# Recognition of ribosomal protein bL17 by an antibody Fv

The target was bL17, a protein of the large ribosomal subunit, from Nitrospirota. All structures and outcomes described here were predicted by a model, and none was measured experimentally.

Target sequence: MRHRKAGKQLGRDTKHRRSLFRNLVTSLFEHGKIETTITKAKAIRPIAERMITIGKRGGLHERRRALAYIKSESVVVRLFDSIAPQFHDKAGGYLKIVRTRQRLGDSAPMAIIELIGVKKEESKKSS

Starting Fv: VH: EVQLLESGGGLVQPGGSLRLSCAASGFTFSDDKMSWVRQAPGKGLEWVSSIFPSGGITYYADSVKGRFTISRDNSKNTLYLQMNSLRAEDTAVYYCARDYLDRSPYRYYMDVWGQGTTVTVSS VL: QAVLTQPASLSASPGASASLTCTLRSGFSVELYLIYWYQQKPGSPPQYLLRYLSDSLKQQGSGVPSRFSGSKDASANAGILLISGLQSEDEADYYCMIKDKQASVFGGGTKLTVL

In silico complex, binder last:
């Protein structure tokens, strides 16, 4: 009994981590940068760089591959039509990780992971 | 003021060659992907070729692969299209377009077009 | 290979609305593609109008009137350009475009006549 519960608990922890990384990668492409623990930033970097490489190839097959992970059509289109083309001349090194601070509650080391060299949108003030 | 001005069009016999130029001004040419789009008389728009900012990465429509070569000289702010082995179906107005990266930071789209230069391929 | 199909012509009265369709070939999903729209008047190069993926990811071109808008009909696998409050200057050719495999794919164009 306890052995199966332990295996199920490990399986749920794996699904939770996979869902967390999926959400972090999706948020990274949606916003251009995110703040998270250094460990999570380092874990998602190779996943996000693979997604950019897929986006540089383009095409329906690659879009479906990206959508299978990201689960957001708008973020996939942003990746393929906007983000990836900006890196077409680069073979890698699309992301930087910069340590920031320890989180107050648990002292977790925090970092920003950010798309390198992508220009930010400038907002016009309305009044 | 962003401007694109095509030149080099003319009348050429089938099998001949022609080189189009597009002079760019009013923006940082070396930052932008550039494209050629053509329009046959009375017909719609057809994408021909694109070139990325460094000039090392190029893409072509299947209808022109192996016959046309896109290039750029970033020191002269000029885009080129070398057209070889011309056919009657290549007769069109050729537009140069800036495939500008919007300040909304994740998009390319063709926002500025030249006036076009006419290529006529006939015997 | 991606293909966009547009009706060759469409007519509508001044003040009415026109709905211009841009159908993506079966086997492709319009929901995965950002649809770009261009207007071309006789003797002039095309001009960018707008792009549309969804209400949360769309952009109006600079100086393009708000009466121009984009949408999609997923059941028809089509992008839609809606022009409301039609004016005589809206008489033009209209092209849709998508980006696929680093190529720009244009529709055949629709000639809009304002009667």
């Amino acid at each position: 009994m306890r052995h199966r519960k332990a295996g199920k608990q490990l399986g749920r922890d794996t699904k939770h981590r996979r869902s967390l990384f999926r959400n972090l990668v999706t948020s990274l492409f949606e916003h251009g940068k995110i703040e998270t623990t250094i460990t999570k930033a380092k874990a998602i970097r190779p996943i996000a760089e693979r997604m950019i490489t897929i986006g540089k190839r383009g095409g329906l097959h690659e879009r479906r591959r990206a959508l299978a992970y990201i689960k957001s059509e708008s973020v996939v289109v942003r990746l393929f039509d906007s983000i990836a083309p900006q890196f077409h001349d680069k073979a890698g090194g699309y992301l930087k990780i910069v340590r920031t601070r320890q989180r107050l509650g648990d002292s977790a080391p925090m970092a920003i992971i950010e798309l390198i060299g992508v220009k930010k949108e400038e907002s016009k003030k309305s009044s | 003021e962003v401007q694109l001005l095509e030149s080099g069009g003319g009348l050429v016999q089938p099998g001949g060659s022609l080189r189009l130029s597009c002079a760019a001004s009013g923006f940082t040419f070396s930052d932008d992907k550039m494209s050629w789009v053509r329009q046959a008389p009375g017909k719609g728009l057809e994408w021909v070729s694109s070139i990325f900012p460094s000039g090392g990465i190029t893409y072509y429509a299947d209808s022109v692969k192996g016959r046309f070569t896109i290039s750029r000289d970033n020191s002269k702010n000029t885009l080129y299209l070398q057209m070889n082995s011309l056919r009657a179906e290549d007769t069109a107005v050729y537009y140069c377009a800036r495939d500008y990266l919007d300040r909304s930071p994740y998009r390319y789209y063709m926002d500025v077009w030249g006036q076009g230069t006419t290529v006529t391929v006939s015997s | 290979q991606a293909v966009l199909t547009q009706p060759a012509s469409l007519s509508a009265s001044p003040g009415a609305s026109a709905s211009l369709t841009c159908t993506l070939r079966s086997g492709f999903s319009v929901e995965l593609y950002l649809i770009y729209w261009y207007q071309q008047k006789p003797g002039s190069p095309p001009q960018y109008l707008l792009r549309y993926l969804s209400d949360s990811l769309k952009q109006q071109g600079s100086g393009v009137p708000s009466r121009f808008s984009g949408s999609k009909d997923a059941s028809a696998n089509a992008g839609i350009l809606l022009i409301s409050g039609l004016q005589s200057e809206d008489e033009a050719d209209y092209y849709c475009m998508i980006k696929d495999k680093q190529a720009s794919v244009f529709g055949g164009g629709t000639k809009l006549t304002v009667l």

Residues are numbered sequentially along each chain, not by an antibody scheme. In the starting design, the light chain lay against a helical surface: its Phe28 touched target Leu60, its Leu32 and Tyr33 met target Arg63, and its Leu34 and Leu53 covered target Val77. The heavy chain placed CDR-H3 across target Arg78, Ser82 and Gln86, and CDR-H2 against the loop bearing His88 and Asp89. Heavy-chain Asp31 formed a salt bridge with target Lys119. Each variant was made from, and compared with, the best design so far, called the parent sequence.

1. Heavy-chain Phe52Asn replaced a CDR-H2 ring that rested on target His88. By the model, the variant was far less likely to bind. It had no reliable pose, which suggested that a small polar amide could not supply the packing surface of the ring.

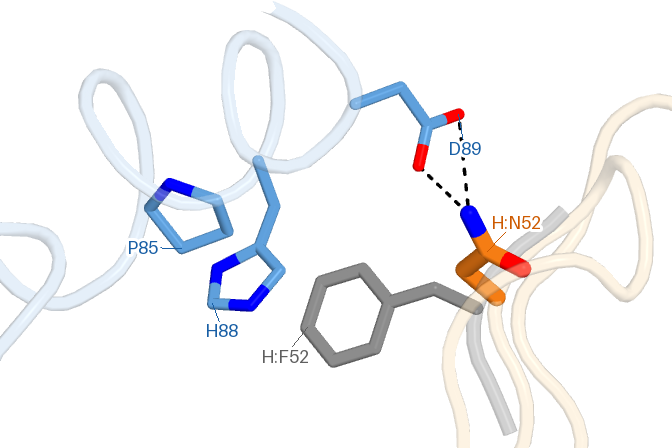
Heavy-chain Phe52Asn, with the old side chain in gray, the new one in orange, and target Pro85, His88 and Asp89 in blue. Here and below, any dashes link polar atoms that lie close in one sampled model; only those that persist from model to model count as bonds in the text.

2. Heavy-chain Pro105His changed a CDR-H3 residue that grazed target Ser82. The variant ranked higher and became the parent sequence. His105 only brushed target Arg78, but heavy-chain Phe52 and Ile57 now met target Gln86, and heavy-chain Tyr59 moved its hydrogen bond from target His88 to the Pro85 backbone. Ile57 left target Asp89, and heavy-chain Arg107 lost a backbone hydrogen bond to Ser82. The benefit probably came from this resettling more than from any histidine contact.

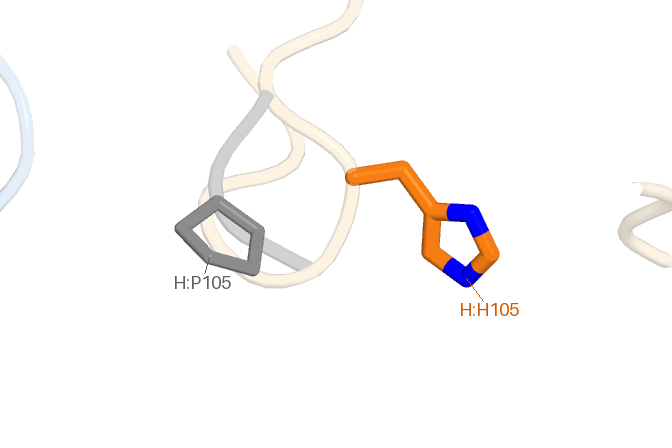
Heavy-chain Pro105His, with the old binder laid onto the new pose and no target residue near enough to draw.

3. Heavy-chain Ile57Ser shortened a CDR-H2 side chain lying against target Gln86. The predicted effect was negative. Serine touched target His88 and hydrogen-bonded to Asp89, but light-chain Asp100 lost its salt bridge with target Arg63, and heavy-chain Tyr106 its hydrogen bond to Gln86. In this background, the local gain apparently did not repay the losses elsewhere.

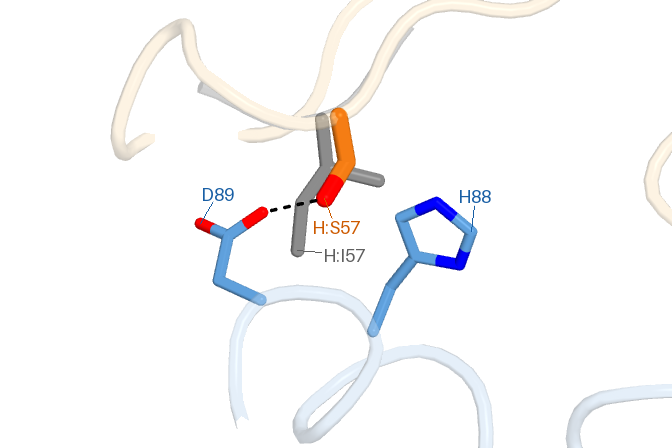
Heavy-chain Ile57Ser beside target His88 and Asp89, with the old binder laid onto the new pose.

4. Heavy-chain Arg98Tyr was combined with light-chain Ser29Trp/Lys99Arg. Arg98 had no lasting target contact, Ser29 skimmed target Leu60 and Arg64, and Lys99 touched target Asp81 while its backbone bonded to Arg63. The combination underperformed in silico. Arg99 preserved the lysine's contacts and Trp29 covered Leu60 and Arg64, yet heavy-chain Tyr106 lost contacts with target Ser82, Ile83 and Gln86. That loss may have outweighed the added packing, although no single mutation could be blamed.

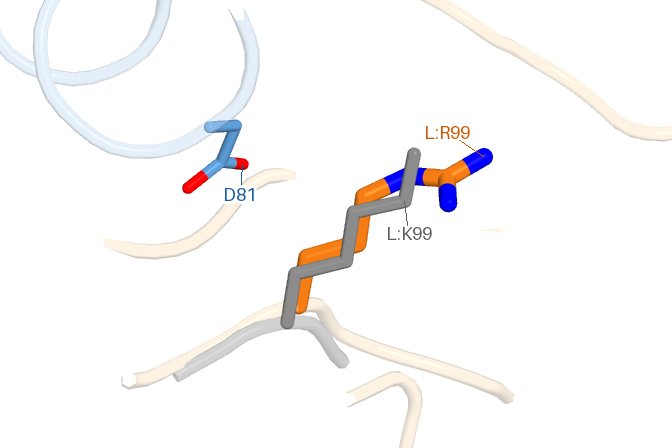
Light-chain Lys99Arg beside target Asp81.

5. Heavy-chain Arg103Glu accompanied light-chain Tyr33Phe/Leu57Ile. Arg103 lay against target Glu122, Tyr33 rested on target Arg63 and hydrogen-bonded to the Leu60 backbone, and Leu57 just reached target Ser74. The variant ranked far lower and could not be placed with confidence. Plausible causes included a new negative charge near Glu122 and removal of the tyrosine hydroxyl.

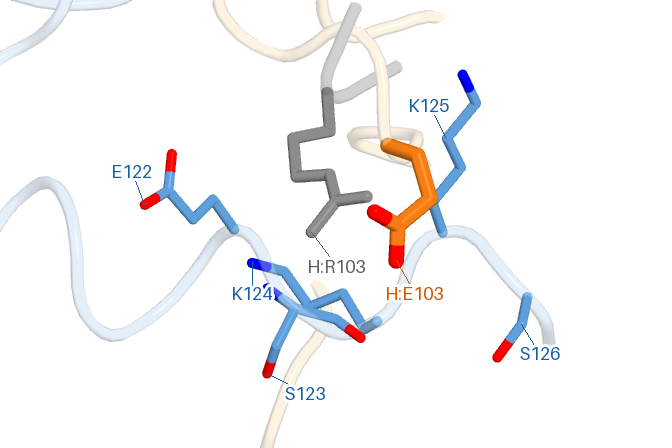
Heavy-chain Arg103Glu, overlaid on the parent pose, near target Glu122 through Ser126.

6. Heavy-chain Leu101Tyr was joined by light-chain Glu31His/Lys101Leu. Leu101 had no consistent partner, Glu31 grazed target Glu73, and Lys101 lay over target Gly58 and Gly59. These mutations were predicted to destabilize the complex greatly. His31 packed against Glu73 and the new leucine kept only Gly58, while heavy-chain Tyr106 again lost contacts with target Ser82, Ile83 and Gln86. Any relief of repulsion between the glutamates seemed too small to compensate.

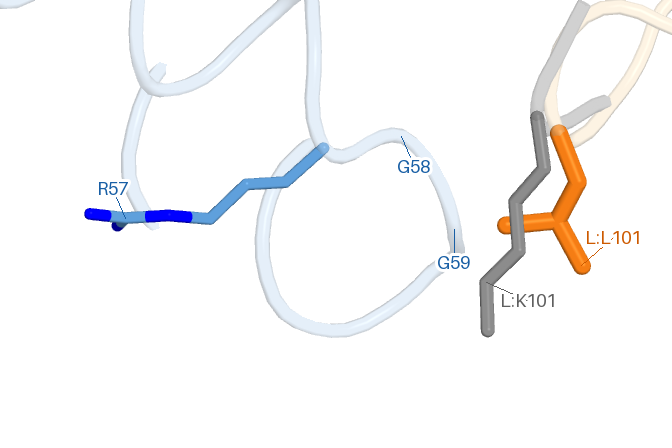
Light-chain Lys101Leu beside target Arg57, Gly58 and Gly59.

7. Heavy-chain Phe52Val removed the ring that now covered target Pro85 and Gln86. The predicted effect was strongly negative, and no dependable pose emerged. Taken with the asparagine variant, this implied that the position needed the reach or flat face of phenylalanine, and that hydrophobicity alone was insufficient.

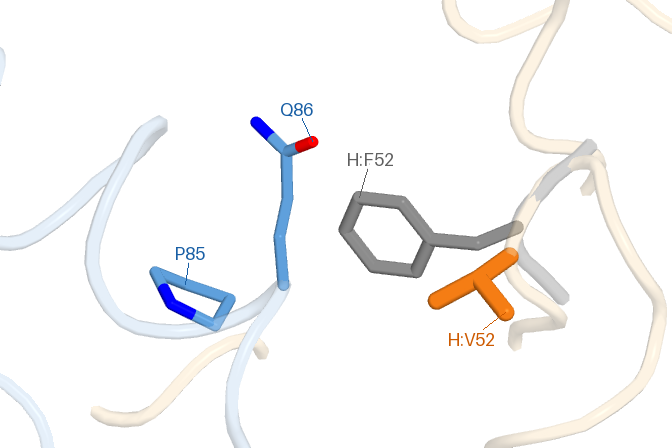
Heavy-chain Phe52Val, overlaid on the parent pose, with target Pro85 and Gln86.

8. Heavy-chain Tyr59Asp/Arg103His came with light-chain Lys99Ala. Tyr59 had bonded to the target Pro85 backbone and packed against Pro85 and His88; Arg103 had met target Glu122, and Lys99 target Arg63 and Asp81. The model judged binding much less likely. The pose was uncertain, but shortening three contacting side chains together probably removed too much of the interface.

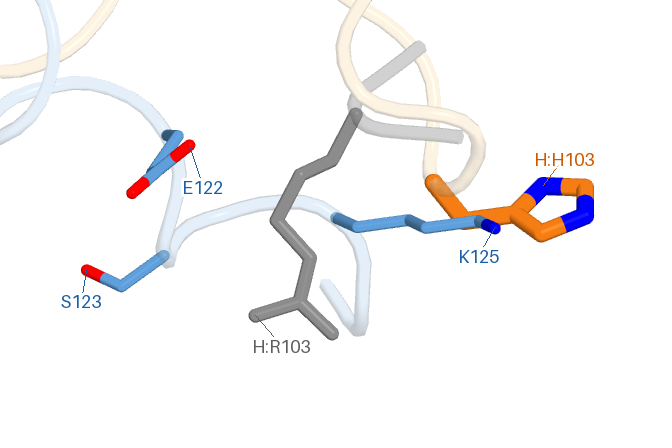
Heavy-chain Arg103His, overlaid on the parent pose, with target Glu122, Ser123 and Lys125.

9. Light-chain Leu34Tyr enlarged a CDR-L1 residue seated on target Val77. This variant underperformed severely in silico, leaving no trustworthy pose. A longer, rigid side chain ending in a hydroxyl may have been hard to accommodate against this small nonpolar patch of helix.

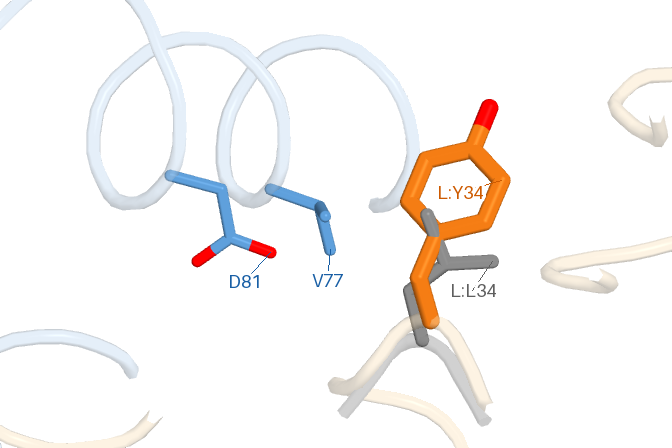
Light-chain Leu34Tyr beside target Val77 and Asp81.

10. Heavy-chain Leu101Val/Arg103Lys was paired with light-chain Leu32Tyr. Leu101 lacked a steady contact, Arg103 touched target Glu122, and Leu32 held target Arg63 through both packing and a backbone hydrogen bond. The variant ranked far below the parent sequence and had no well-defined pose. Crowding near Arg63 by tyrosine was one possible cause, although the two conservative mutations could also have contributed.

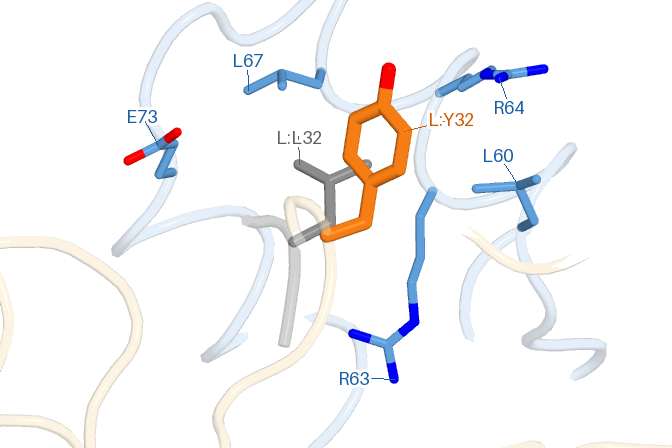
Light-chain Leu32Tyr among target Leu60, Arg63, Arg64, Leu67 and Glu73.

11. Light-chain Leu32Ile, made alone, altered only the branching of the same residue beside target Arg63. A large destabilization of the complex was predicted. Isoleucine still touched Arg63, but the backbone hydrogen bond disappeared, as did the salt bridge from light-chain Asp100. New contacts elsewhere with target Val77 and Gly58 did not compensate. Branching next to the backbone probably disturbed the arrangement around the arginine.

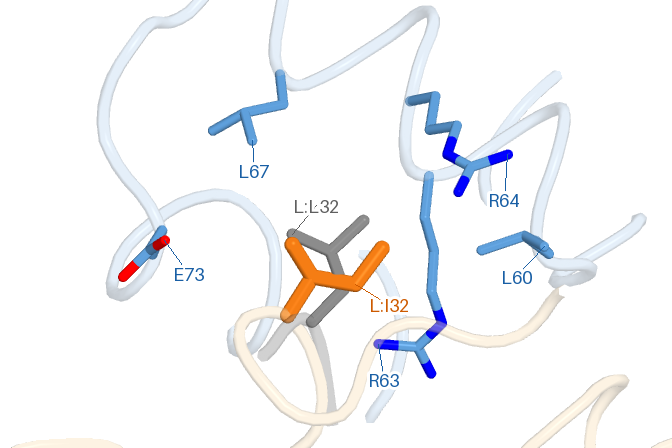
Light-chain Leu32Ile with target Arg63 and its neighbors Leu60, Arg64, Leu67 and Glu73.

12. Heavy-chain Tyr100Leu was combined with light-chain Leu34Asp/Leu53Lys. Tyr100 had touched target Lys125 and bonded to the Ser126 backbone, while both leucines had covered target Val77. Binding became far less likely, by the model, and no pose was convincing. Placing two charges against a valine would be expected to carry a desolvation cost, though the loss of Tyr100 may also have mattered.

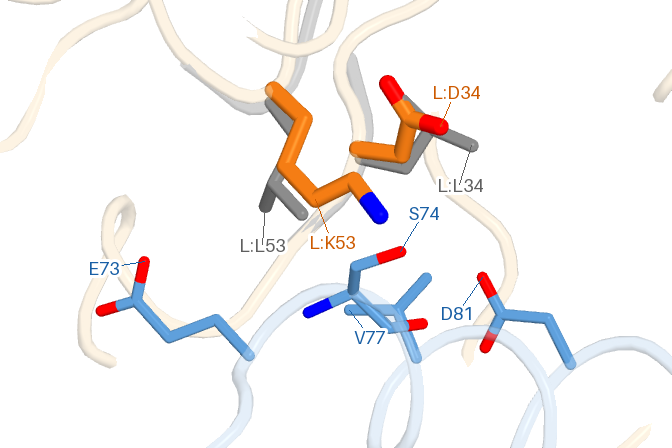
Light-chain Leu34Asp/Leu53Lys, overlaid on the parent pose, with target Glu73, Ser74, Val77 and Asp81.

13. Heavy-chain Ile57Ser/His105Pro/Arg107Leu altered two loops. Ile57 had rested on target Gln86 and His105 had brushed target Arg78; Arg107 had hydrogen-bonded to target Ser74 while pressing against the similarly charged Arg78. The variant outperformed the parent sequence in silico, and all three mutations were carried forward. Ser57 bonded to the backbone of target Gln86 and His88, the restored Pro105 made packing and backbone contacts with Arg78, and Leu107 lay against Arg78 too. Relief of charge repulsion was a plausible explanation, but Arg107Leu was never tested alone. Since Ile57Ser by itself had ranked lower, serine either suited the new context or was carried by its companions.

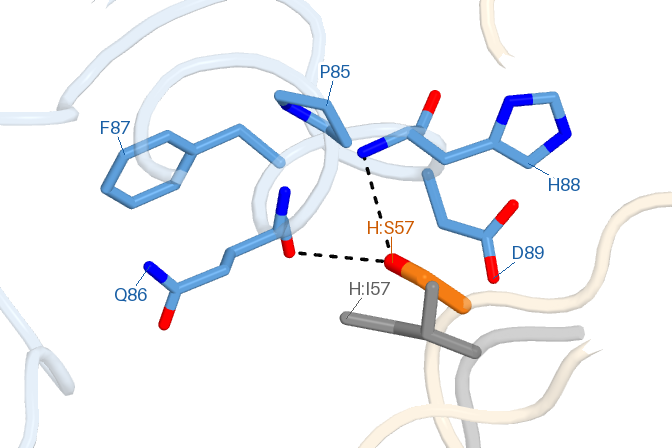
Heavy-chain Ile57Ser beside target Pro85, Gln86, Phe87, His88 and Asp89.

14. Heavy-chain Gly56Lys/Ser57Glu accompanied light-chain Leu34Ile. Gly56 had skimmed target Asp89, Ser57 had bonded to the target backbone at Gln86 and His88, and Leu34 had covered target Val77. The predicted effect was sharply negative, with the pose unresolved. Long charged side chains may have crowded CDR-H2, with glutamate also repelled by Asp89, and isoleucine may have fitted Val77 poorly.

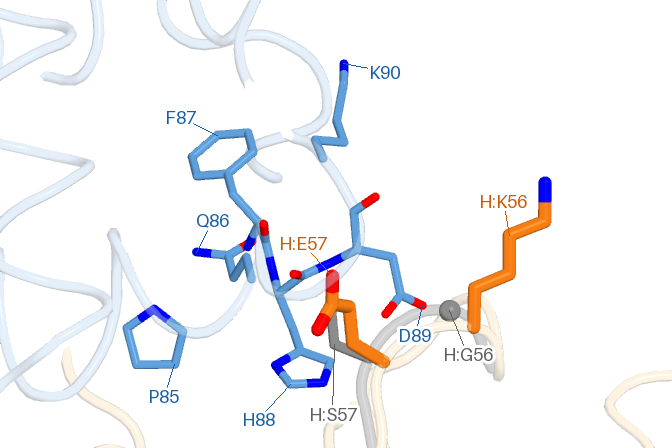
Heavy-chain Gly56Lys/Ser57Glu, overlaid on the parent pose, along target Pro85 through Lys90.

15. Heavy-chain Arg103Ala came with light-chain Gly27Arg/Ser29Tyr. Arg103 had stretched along target Lys119 through Glu122, bonding to the Lys119 backbone despite their like charges. Gly27 and Ser29 had grazed target Leu60, and Ser29 also Arg64. The ranking was essentially unchanged, and the parent sequence was retained. Ala103 made only a glancing contact with target Glu121, Arg27 remained peripheral, and Tyr29 packed against Leu60 and Arg64. Either the contacts of Arg103 were worth little overall, or the tyrosine offset their loss.

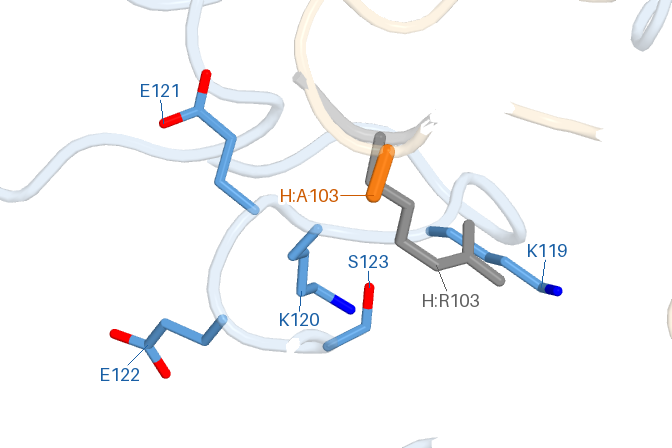
Heavy-chain Arg103Ala beside target Lys119 through Ser123.

16. Heavy-chain Tyr106Leu was joined by light-chain Leu34Phe/Tyr36Asp. Tyr106 had nestled against target Ser82, Ile83 and Val118, with hydrogen bonds to Ser82 and Gln86; Leu34 had covered target Val77, and Tyr36 had just reached target Asp81. The variant ranked lower. Leu106 kept Ser82 but otherwise turned to target Lys119 through Glu121, Phe34 stayed on Val77, and Asp36 had no stable partner. The salt bridge from heavy-chain Asp31 was also lost. Leucine's inability to replace the tyrosine ring and hydroxyl offered one likely reason.

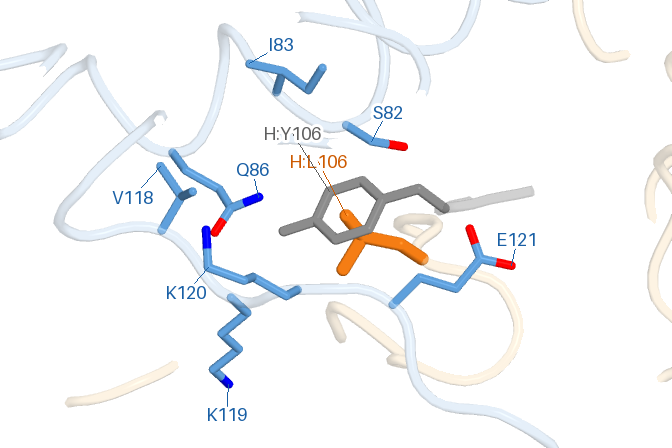
Heavy-chain Tyr106Leu among target Ser82, Ile83, Gln86 and Val118 through Glu121.

17. Light-chain Leu53Ile reshaped a CDR-L2 residue spanning target Glu73, Ser74 and Val77. The mutation was predicted to destabilize the complex substantially. Isoleucine lost Glu73 and the pose shifted: CDR-H2 exchanged contacts with target Gln86 for ones with His88 and Asp89, and heavy-chain Asp31 lost its salt bridge with target Lys119. A small change of shape had apparently altered the seating of both chains.

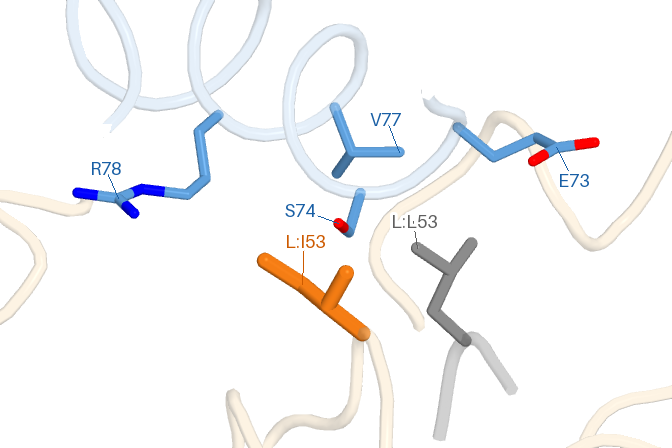
Light-chain Leu53Ile beside target Glu73, Ser74, Val77 and Arg78.

The best design was variant 13, which ranked far higher than the start and had a confidently predicted interface. Because proline had returned at position 105, it differed from the start only by heavy-chain Ile57Ser/Arg107Leu.

Final Fv: VH: EVQLLESGGGLVQPGGSLRLSCAASGFTFSDDKMSWVRQAPGKGLEWVSSIFPSGGSTYYADSVKGRFTISRDNSKNTLYLQMNSLRAEDTAVYYCARDYLDRSPYLYYMDVWGQGTTVTVSS VL: QAVLTQPASLSASPGASASLTCTLRSGFSVELYLIYWYQQKPGSPPQYLLRYLSDSLKQQGSGVPSRFSGSKDASANAGILLISGLQSEDEADYYCMIKDKQASVFGGGTKLTVL

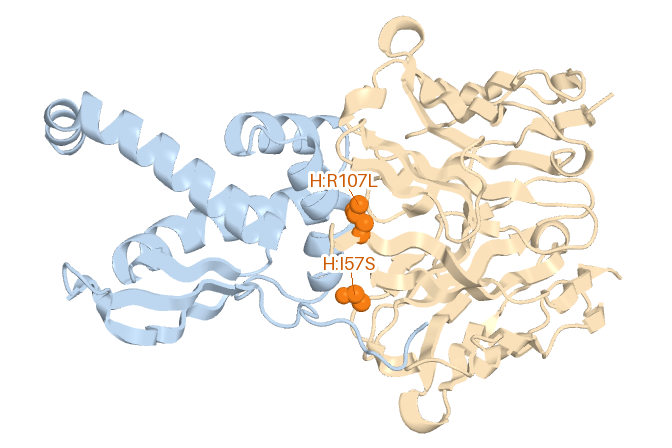
The final complex, with the target in pale blue, the binder in pale orange and the side chains that differ from the start as orange spheres.

On the light chain, the predictions favored leucine at position 32 against target Arg63, and at positions 34 and 53 against target Val77. Its Tyr33, Lys99 and Asp100 completed the modelled network around Arg63. On the heavy chain, they favored phenylalanine at position 52 over target Pro85 and Gln86. Evidence from combined mutations also supported heavy-chain tyrosines at 59 and 106, which both packed and hydrogen-bonded, and an uncharged leucine at 107 beside target Arg78, together with Pro105 and a small polar Ser57.

The clearest changes to avoid, by the model, were a smaller side chain at heavy-chain 52, isoleucine at light-chain 32 or 53, and tyrosine at light-chain 34. Variants that put charges against target Val77 or into CDR-H2 also ranked far lower, while added aromatic bulk at light-chain 29 brought no net gain in the combinations tried. Overall, the predictions favored closely fitted nonpolar side chains that kept the surrounding hydrogen bonds and salt bridges in place.